# Varying an antibody against citrate lyase acyl carrier protein

The target is citrate lyase acyl carrier protein: MSKKCETAHAGTLESSDVFVRVIPVDTKGVEIELESSVEEIYGDAIRALVLETLKKMKIEGVKLIIQDKGALEYVIKARVQTAILRALGEDKPDWGVL

The starting antibody Fv, numbered sequentially along each chain: VH: QVQLQESGPGLVKPSQTLSLTCSFSGFSLKTKSNRVGWIRQPSGKGLEWLAHIKADDKKYYNPSLKSRLTISKDTSKNQVSLKITSVTAADTAVYFCARGMFRTGAFDSWGQGTLVTVSS VL: DIQMTQSTSSLSASVGDRVTITCRASQSVHGNLNWYQQKPGKAVKLLIYWAKELQSGVPSRFSGSGSGTDYTLTISSLQQEDFATYFCQQDYKYPYTFGQGTKLEIK

Co-folded model of the target and the binder:
């Protein structure tokens, strides 16, 4: 992570939503801890979506804690993006990196 | 209501293995978001995290105890066990089990603790 | 390992006082900091998680603040039942570590 990053989160534990917490870490890459009500069928797809979203945002050096209550794909992407922006200090987002 | 209760031997002789059991209710390790951990407190001293186990059977240990620790679970019985091998007087403490949450490494529900004394 | 230091081991205050208890980490824990209350003969109680979020059922006179390496627990108006030992704990890196505790004595 080349910018200042602090722990932040987005989303809720309500039905059809997803909770996403972003924690900066010293190691390269991305660590994902996922718990999902649909994990048996969609767990790999959710992980791939999250990794793709972070790649497009050029984000590394984070751990994500994700608790999914059956959110649609676009909700998951939106909560990940929001949590990352909050971790970077969302009051001045750089839309060019989204 | 979440409740946890520790049980253990009370007294253990040096060099023996200390075995502890945490019995809990009001939550389950079938739920992937839950975890159960062990923390100890020597008399008049601070708290020391020992280990925790997640619902998916991933295990985390305090390296200061140099692989003397073994944590295990029995999900159907709502029990988590901790073994500490080769005990010494330094292992005399009150031992707590506690529930950890998925979203935080905090322990949001604790047992009352059980005293274990290591003495000849 | 991340060392957690509570520089004050004991402090005394009166009912109604505003009390602060400090905790310093040997490196940034990025707001991954929890506070606990321990009373003799009682189960340990989580007060604050994520540095500043109040646990359900905890009175609003308790609050947490801080960032980076420096964190504070505040009791805005001390009550008789707040006599206890208070511990901070980081959950940023394994092993999880606790401060040595601050015993709050009510005059």
């Amino acid at each position: 992570m080349s910018k200042k990053c602090e722990t932040a989160h987005a989303g809720t534990l309500e039905s059809s939503d997803v909770f996403v917490r972003v924690i900066p870490v010293d190691t390269k890459g991305v660590e994902i801890e996922l718990e999902s009500s649909v994990e048996e069928i969609y767990g790999d797809a959710i992980r791939a979506l999250v990794l793709e979203t972070l790649k497009k945002m050029k984000i590394e050096g984070v751990k994500l804690i994700i608790q999914d209550k059956g959110a649609l794909e676009y909700v998951i992407k939106a909560r990940v993006q929001t949590a990352i922006l909050r971790a970077l200090g969302e009051d001045k987002p750089d839309w060019g990196v989204l | 209501q979440v409740q946890l209760q520790e049980s253990g031997p009370g007294l253990v002789k040096p060099s023996q293995t200390l075995s502890l059991t945490c019995s809990f209710s009001g939550f389950s390790l079938k739920t992937k978001s839950n975890r159960v951990g062990w923390i100890r407190q020597p008399s008049g001293k601070g708290l020391e995290w020992l280990a925790h186990i997640k619902a998916d059977d991933k295990k985390y240990y305090n390296p200061s105890l140099k692989s003397r620790l073994t944590i295990s679970k029995d999900t159907s019985k709502n029990q988590v066990s901790l073994k500490i091998t080769s005990v010494t007087a330094a292992d005399t403490a009150v031992y707590f089990c506690a529930r950890g949450m998925f979203r935080t490494g905090a322990f949001d529900s604790w047992g009352q603790g059980t005293l274990v004394t290591v003495s000849s | 390992d991340i060392q957690m230091t509570q520089s004050t081991s004991s402090l005394s205050a009166s009912v109604g006082d505003r009390v602060t208890i400090t905790c310093r980490a040997s490196q940034s824990v990025h707001g991954n900091l929890n506070w606990y209350q321990q009373k003799p003969g009682k189960a340990v109680k989580l007060l604050i998680y994520w540095a500043k979020e109040l646990q359900s059922g905890v009175p609003s006179r308790f609050s947490g603040s801080g960032s980076g390496t420096d964190y504070t627990l505040t009791i805005s108006s001390l009550q008789q039942e707040d006599f206890a030992t208070y511990f901070c704990q980081q959950d940023y890196k394994y092993p999880y570590t606790f401060g040595q505790g601050t015993k709050l004595e009510i005059k």

All structures and binding effects here are computed, not measured.

## Light p.Asn32Phe/p.Lys93Asp

Light Asn32 hydrogen-bonds to target Thr7 and Arg21, and light Lys93 forms a salt bridge with target Asp26. What do an aromatic ring and a reversed charge do here?

Predicted affinity decreases sharply, and the starting design remains the incumbent, the best so far. No reliable complex emerges, but phenylalanine cannot make those hydrogen bonds, and aspartate probably repels target Asp26.

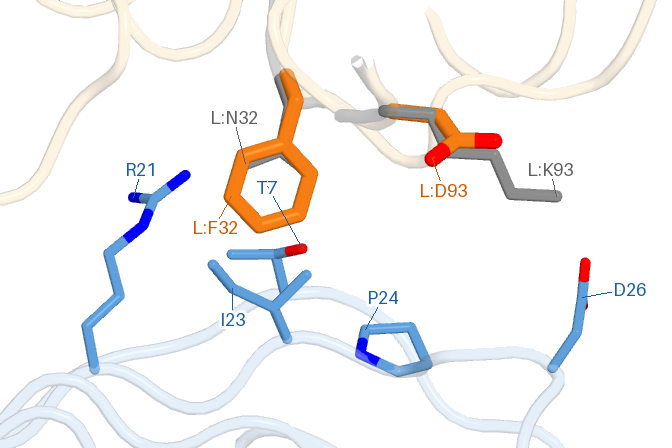
Light p.Asn32Phe/p.Lys93Asp overlaid on the earlier pose, with old side chains gray, new ones orange, and target residues, including Thr7, Arg21 and Asp26, blue. Here and below, any dashes link polar atoms that lie close in one sampled model; the description keeps to bonds found in a majority of the models.

## Heavy p.Lys32Asn/p.Phe102His

Heavy Lys32 touches target Glu35 and pairs with Glu39, while heavy Phe102 lies across target strand segments Glu33–Glu35 and Ile65–Gln67. How do smaller, polar replacements fare?

They come out ahead in the prediction, giving a new incumbent. Heavy Asn32 keeps the Glu35 contact, and heavy His102 hydrogen-bonds to the target backbone at Glu33 and Ile66. These bonds may help offset the loss of salt bridges to target Glu39 and Glu33.

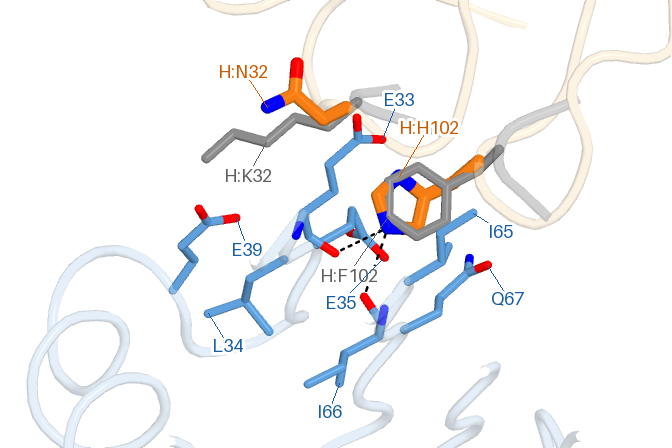
Heavy p.Lys32Asn/p.Phe102His beside target Glu33, Glu35, Glu39 and Ile66.

## Heavy p.Asn32Lys/p.Gly105Glu

Heavy Asn32 rests against target Glu35, and heavy Gly105 has no lasting contact. What if lysine returns alongside a new glutamate?

The pair is predicted to be strongly deleterious. Lysine regains target Glu39, and glutamate meets target Ile65 near the like-charged Glu33. Heavy His102 loses its bonds to the target backbone, suggesting that the combination unsettles its loop, CDR-H3.

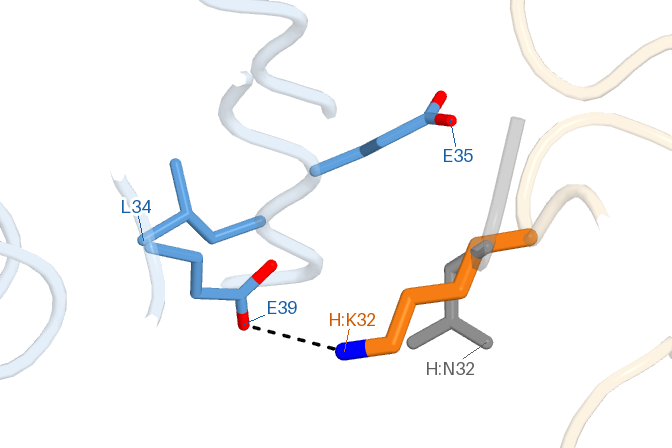
Heavy p.Asn32Lys with target Leu34, Glu35 and Glu39.

## Heavy p.Ser33Asp / light p.Tyr92Glu

Heavy Ser33 grazes target Glu35 and Gln67. Light Tyr92 leans on target Ile23 and hydrogen-bonds to the Pro24 backbone. Do acids suit these sites?

The variant comes out far behind in the prediction, without a dependable pose. Aspartate may repel target Glu35, and glutamate is probably a poor cover for the nonpolar Ile23.

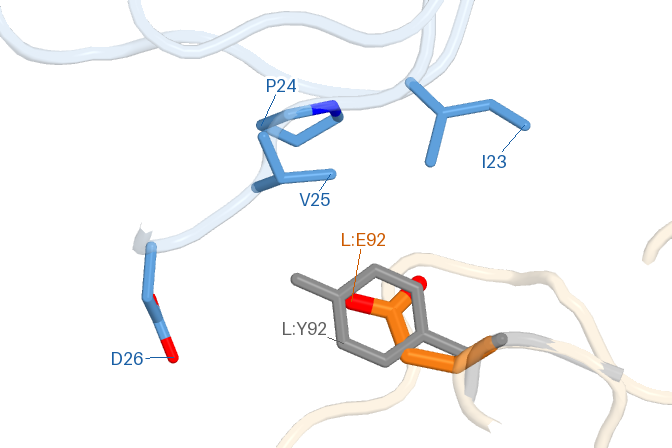
Light p.Tyr92Glu superimposed on the earlier pose, near target Ile23 and Pro24.

## Light p.His30Tyr/p.Lys93Arg

Light His30 hydrogen-bonds to target Glu6 and Thr7 and touches Pro24, while light Lys93 pairs with target Asp26. Can larger relatives stand in?

Predicted affinity decreases steeply. Tyrosine instead meets target Ile23, Val25 and the Asp26 backbone, and arginine pairs with target Glu31. The new partners suggest that added bulk shifts the light chain's seating.

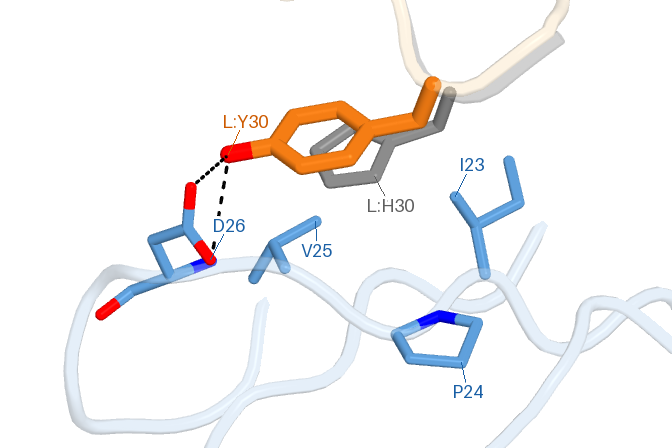
Light p.His30Tyr near target Ile23, Val25 and Asp26, with the old binder overlaid on the new pose.

## Heavy p.Ser33Gly / light p.Asn32Asp

Heavy Ser33 only brushes the target, whereas light Asn32 bonds to target Thr7 and Arg21. What comes of trimming one and charging the other?

The changes are predicted to be highly deleterious, and the pose is uncertain. Aspartate looks compatible with target Arg21, but it lacks asparagine's hydrogen-bond donor, which may matter. Glycine could also loosen the heavy loop.

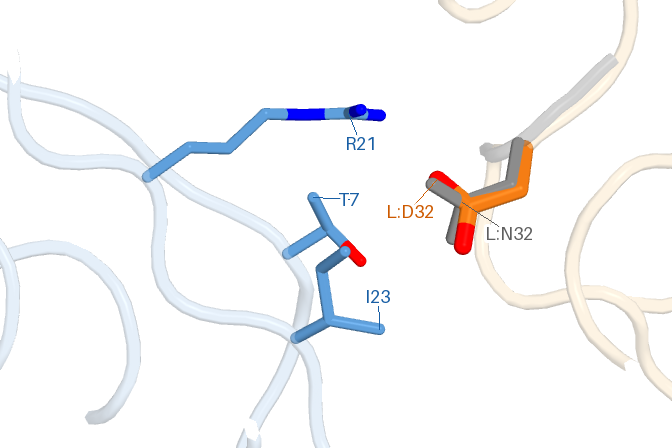
Light p.Asn32Asp placed on the earlier pose, beside target Thr7 and Arg21.

## Heavy p.Ser33Lys / light p.Tyr92Arg

Heavy Ser33 sits near target Glu35, and light Tyr92 engages target Ile23 and Pro24. How does positive charge do at both?

It comes out far behind in the prediction, with no trustworthy complex. Acids and bases have now fared alike, so the missing tyrosine or crowding at heavy position 33 may matter more than the sign of the charge.

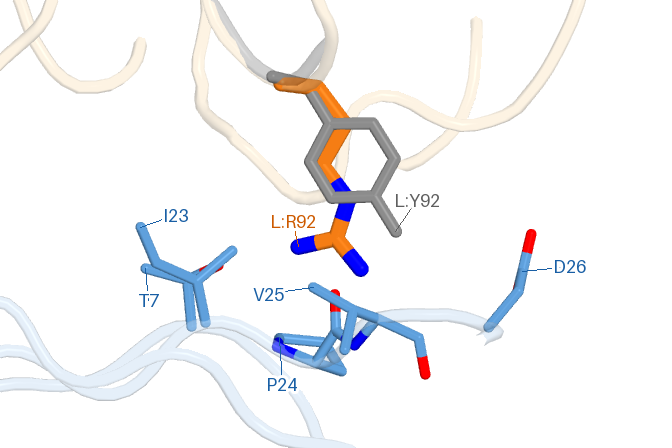
Light p.Tyr92Arg overlaid on the earlier pose, with target Ile23 and Pro24.

## Light p.Trp50Asn/p.Tyr92Ile

Light Trp50 covers target His9, Phe19 and Arg21, and light Tyr92 covers target Ile23. Will smaller side chains serve?

Predicted affinity decreases greatly, leaving no clear binding mode. Removing both rings probably strips away broad contact with the target's strands, and isoleucine has no hydroxyl to offer the target backbone.

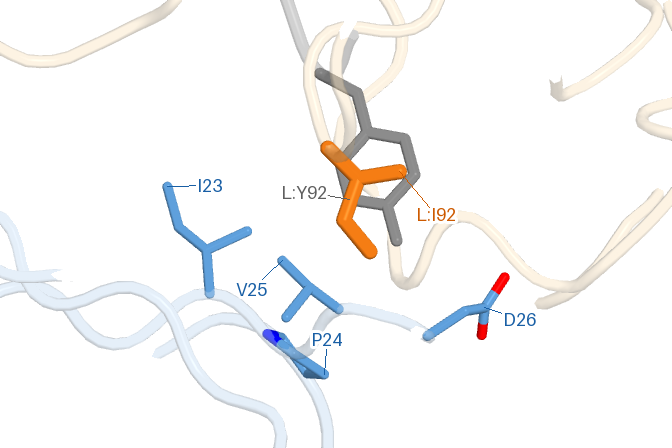
Light p.Tyr92Ile beside target Ile23 through Asp26.

## Heavy p.Arg35Tyr/p.Arg103His

In the incumbent, heavy Arg35 has no stable partner. Heavy Arg103 lies against target Leu13 and Phe19, its backbone bonding to target Arg21. What happens when rings replace both?

The swap is predicted to be roughly neutral and is not kept. Tyrosine finds no steady partner either, histidine retains the packing, and heavy Thr104 takes over the backbone bond. Neither arginine's charge seems essential in this setting.

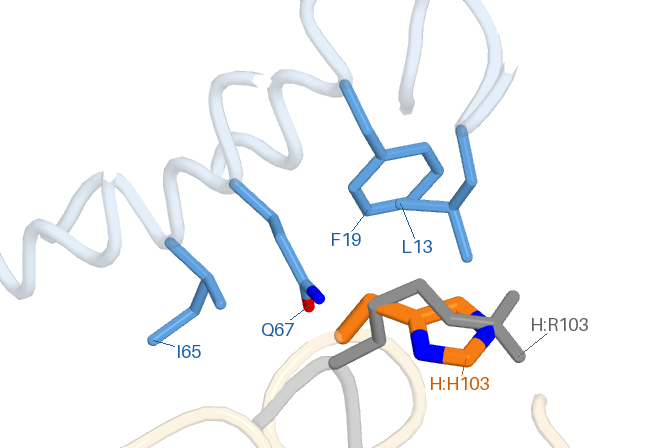
Heavy p.Arg103His with target Leu13 and Phe19.

## Heavy p.His102Leu/p.Gly105Glu

Heavy His102 bonds to the target backbone at Glu33 and Ile66, while heavy Gly105 remains unengaged. How does glutamate fare with leucine as its companion?

Predicted affinity increases, and both changes join the incumbent. Leucine nestles against target Glu33, Glu35, Ile65 and Gln67. Glutamate forms a salt bridge with target Arg21 despite the nearby Glu33, which pairs again with heavy Arg35. Having no side-chain hydrogen bonds to align, leucine may accommodate the glutamate more easily than histidine does.

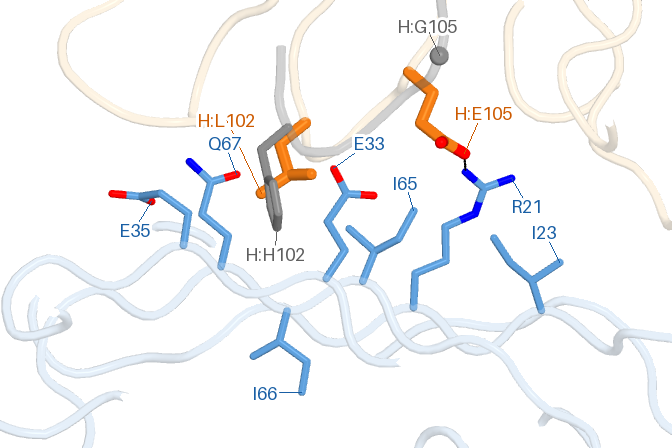
Heavy p.His102Leu/p.Gly105Glu among target Arg21, Glu33, Ile65 and Gln67.

## Heavy p.Ser33Gly / light p.Trp50Tyr

Heavy Ser33 now hydrogen-bonds to target Glu35 and Gln67, and light Trp50 still spans target His9, Phe19 and Arg21. What does shrinking both do?

It is predicted to be severely deleterious, and the antibody cannot be placed reliably. Tyrosine may cover too little of the patch, or glycine may make its loop too flexible.

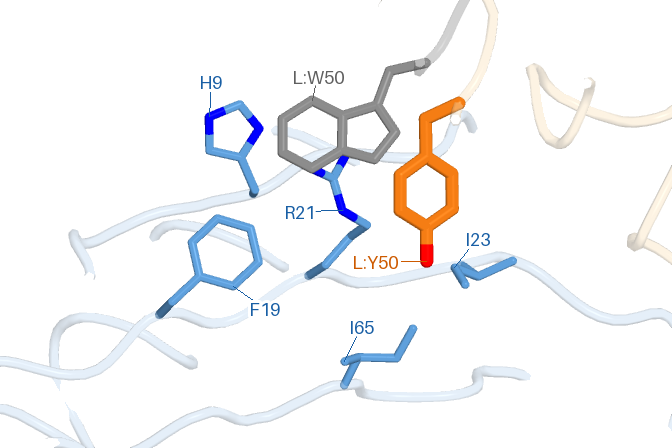
Light p.Trp50Tyr against target His9, Phe19 and Arg21.

## Heavy p.Thr31Asn/p.Glu105Trp

Heavy Thr31 touches target Glu35, while heavy Glu105 pairs with target Arg21 and contacts Ile65. Is there a place for an amide and a large ring?

This variant comes out far behind in the prediction and lacks a settled pose. Tryptophan cannot form the salt bridge and may crowd the site, though its effect is not separated from the asparagine's.

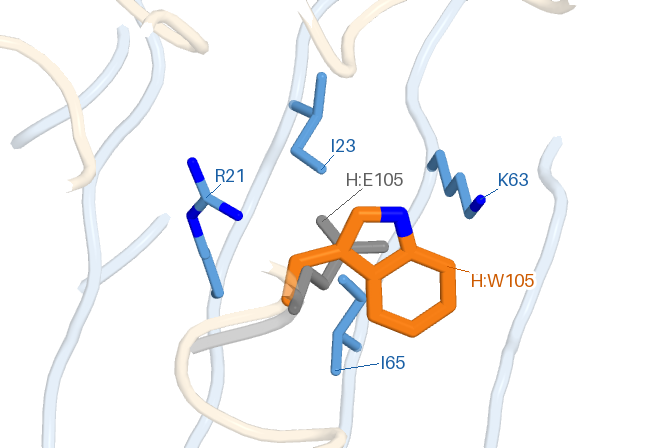
Heavy p.Glu105Trp near target Arg21, Lys63 and Ile65.

## Heavy p.Arg103Leu / light p.Gly31Asp

Heavy Arg103 rests on target Leu13 and Phe19, and light Gly31 just reaches target Arg21. What about leucine for the greasy patch and aspartate for the positive charge?

Predicted affinity decreases markedly. Both matches look sensible chemically, and without a credible pose, contacts cannot explain the result.

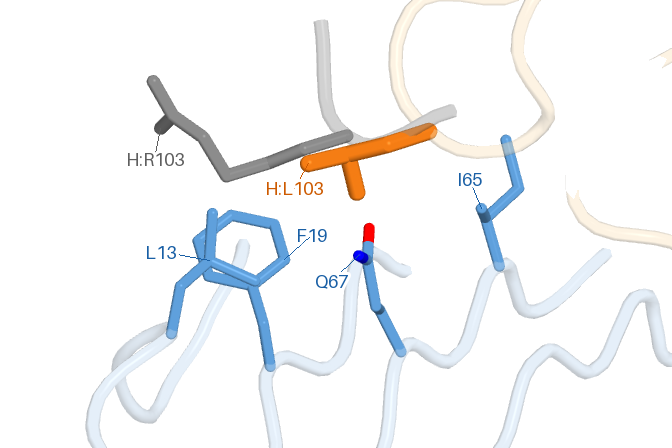
Heavy p.Arg103Leu beside target Leu13 and Phe19.

## Heavy p.Arg35Ile / light p.Asn32His

Heavy Arg35 forms a salt bridge with target Glu33, and light Asn32 bonds to target Thr7 and Arg21. How do isoleucine and histidine compare?

They come out far behind in the prediction, with the binding mode unresolved. Arginine may now be useful for offsetting the charge of target Glu33 near heavy Glu105, and histidine may not fit asparagine's niche.

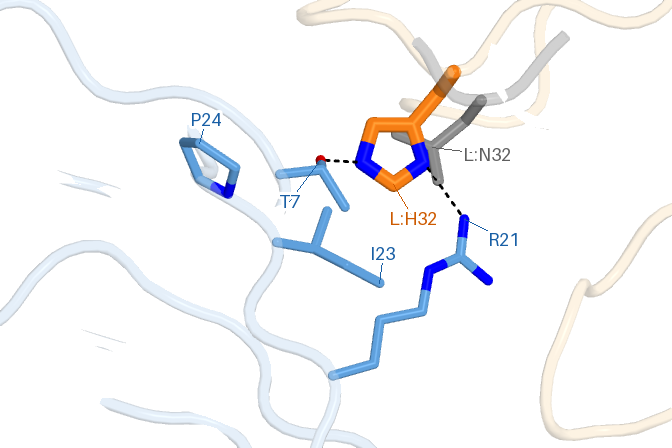
Light p.Asn32His with target Thr7 and Arg21.

## Heavy p.Arg103Ser / light p.Tyr92Leu

Heavy Arg103 contacts target Leu13 and Phe19, while light Tyr92 holds target Ile23 and Pro24. What follows from shortening both?

Predicted affinity decreases by a wide margin. Serine keeps target Phe19 and gains a backbone bond to Gln67 but loses Leu13, and leucine hardly reaches tyrosine's partners. Heavy Thr31 and Asn32 also let go of target Glu35, so thinner packing is a likely cause.

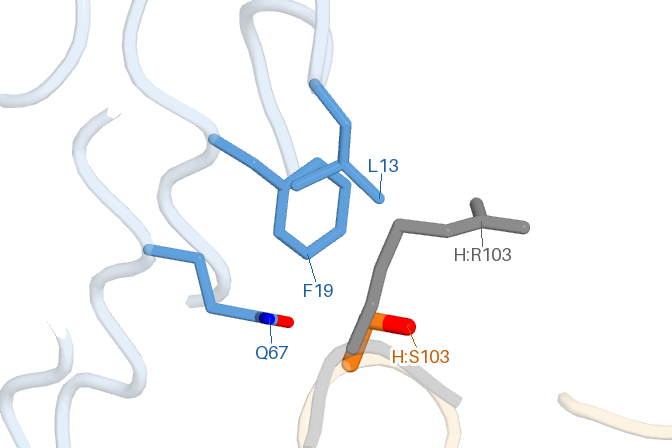
Heavy p.Arg103Ser near target Leu13, Phe19 and Gln67.

## Light p.His30Asn/p.Tyr92Met

Light His30 bonds to target Glu6 and Thr7, and light Tyr92 to the backbone of target Pro24. Can an amide and a flexible nonpolar chain fill these roles?

Together they are predicted to be strongly deleterious, and no convincing complex forms. Asparagine may fall short of target Glu6, while methionine lacks both tyrosine's ring and its hydroxyl.

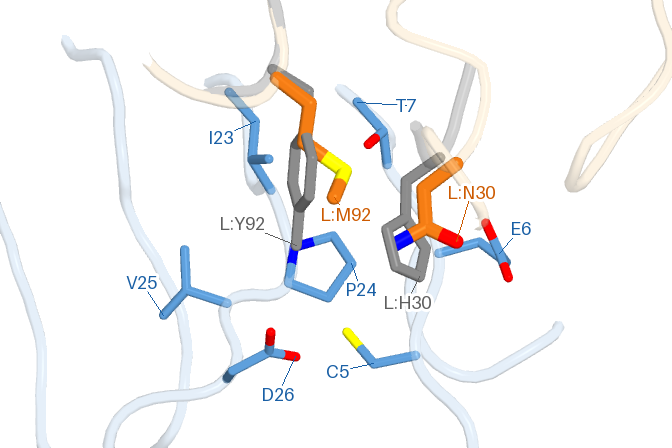
Light p.His30Asn/p.Tyr92Met superimposed on the earlier pose, with target Glu6, Thr7, Ile23 and Pro24.

## Heavy p.Leu102Trp / light p.His30Phe

Heavy Leu102 sits among target Glu33, Glu35, Ile65 and Gln67, and light His30 hydrogen-bonds to target Glu6. What do bulkier aromatics bring?

Predicted affinity decreases heavily, with no firm pose to inspect. Phenylalanine cannot make histidine's side-chain bond, and tryptophan may overfill a site that has accommodated phenylalanine, histidine and leucine.

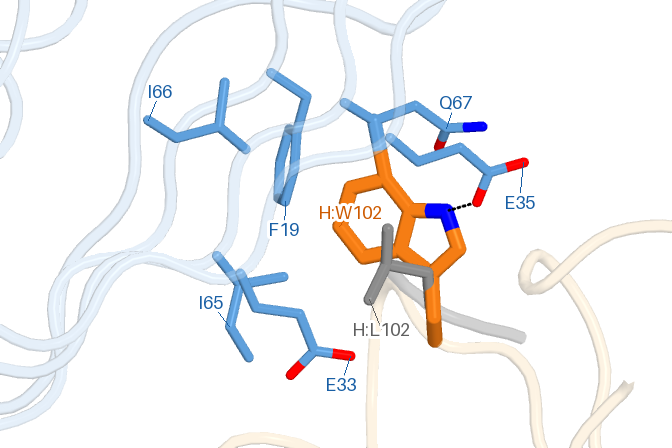
Heavy p.Leu102Trp among target Glu33, Glu35, Ile65 and Gln67.

## Heavy p.Ser33Ala/p.Gly100Glu

Heavy Ser33 hydrogen-bonds to target Glu35 and Gln67, while heavy Gly100 has no persistent contact. What results from dropping a hydroxyl and adding an acid?

The pair is predicted to be beneficial and enters the incumbent. Alanine rests on target Glu35, heavy Asn32 bonds to the backbone of target Leu34, and the backbone of heavy Arg103 bonds to target Gln67, although heavy Arg35 nears the like-charged target Lys63. The glutamate has no steady target partner, so any contribution is probably indirect, perhaps through loop shape.

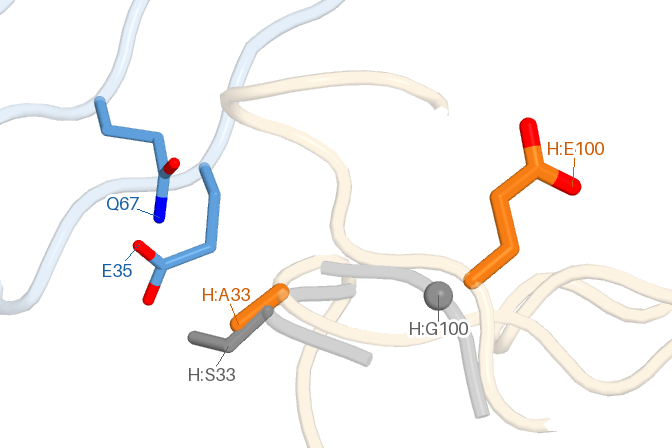
Heavy p.Ser33Ala/p.Gly100Glu with target Glu35 and Gln67.

## Heavy p.Lys32Asn/p.Ser33Ala/p.Gly100Glu/p.Phe102Leu/p.Gly105Glu

These accumulated changes give the best design of the series, which comes out far ahead of the start in the prediction: VH: QVQLQESGPGLVKPSQTLSLTCSFSGFSLKTNANRVGWIRQPSGKGLEWLAHIKADDKKYYNPSLKSRLTISKDTSKNQVSLKITSVTAADTAVYFCAREMLRTEAFDSWGQGTLVTVSS VL: DIQMTQSTSSLSASVGDRVTITCRASQSVHGNLNWYQQKPGKAVKLLIYWAKELQSGVPSRFSGSGSGTDYTLTISSLQQEDFATYFCQQDYKYPYTFGQGTKLEIK

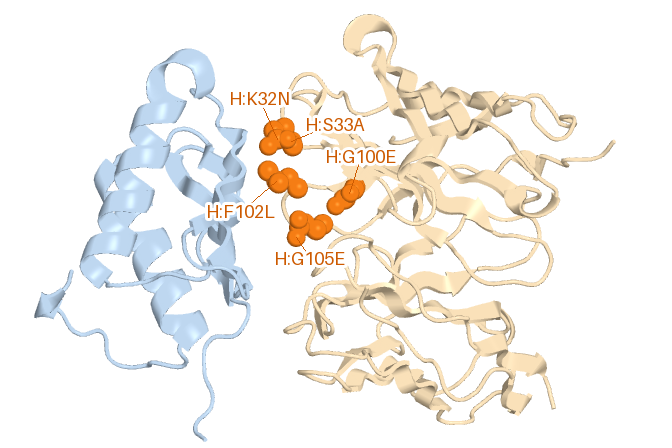
The whole final complex, with the target pale blue, the binder pale orange, and side chains that differ from the start as orange spheres.

## What this target wants

On the light chain, the predictions favor keeping Trp50 over target His9, Phe19 and Arg21, and Tyr92 against target Ile23 and Pro24. Polar contacts surround these aromatics: light His30 with target Glu6 and Thr7, light Asn32 with target Thr7 and Arg21, and light Lys93 with target Asp26.

On the heavy chain, they favor small, neutral Asn32 and Ala33 beside target Glu35, a medium-sized nonpolar Leu102 over target Ile65, and Arg103 along target Leu13 and Phe19, where histidine also appears tolerable. Complementary charges complete the modelled interface, with heavy Arg35 and Lys54 facing target Glu33, and heavy Glu105 facing target Arg21 and Lys63.

The predictions disfavor tryptophan at heavy 102 or 105, glycine or a charge at heavy 33, leucine or serine at heavy 103, and every light-chain change tried. Each step alters two residues, so these preferences describe combinations, and the share of any single change remains an inference.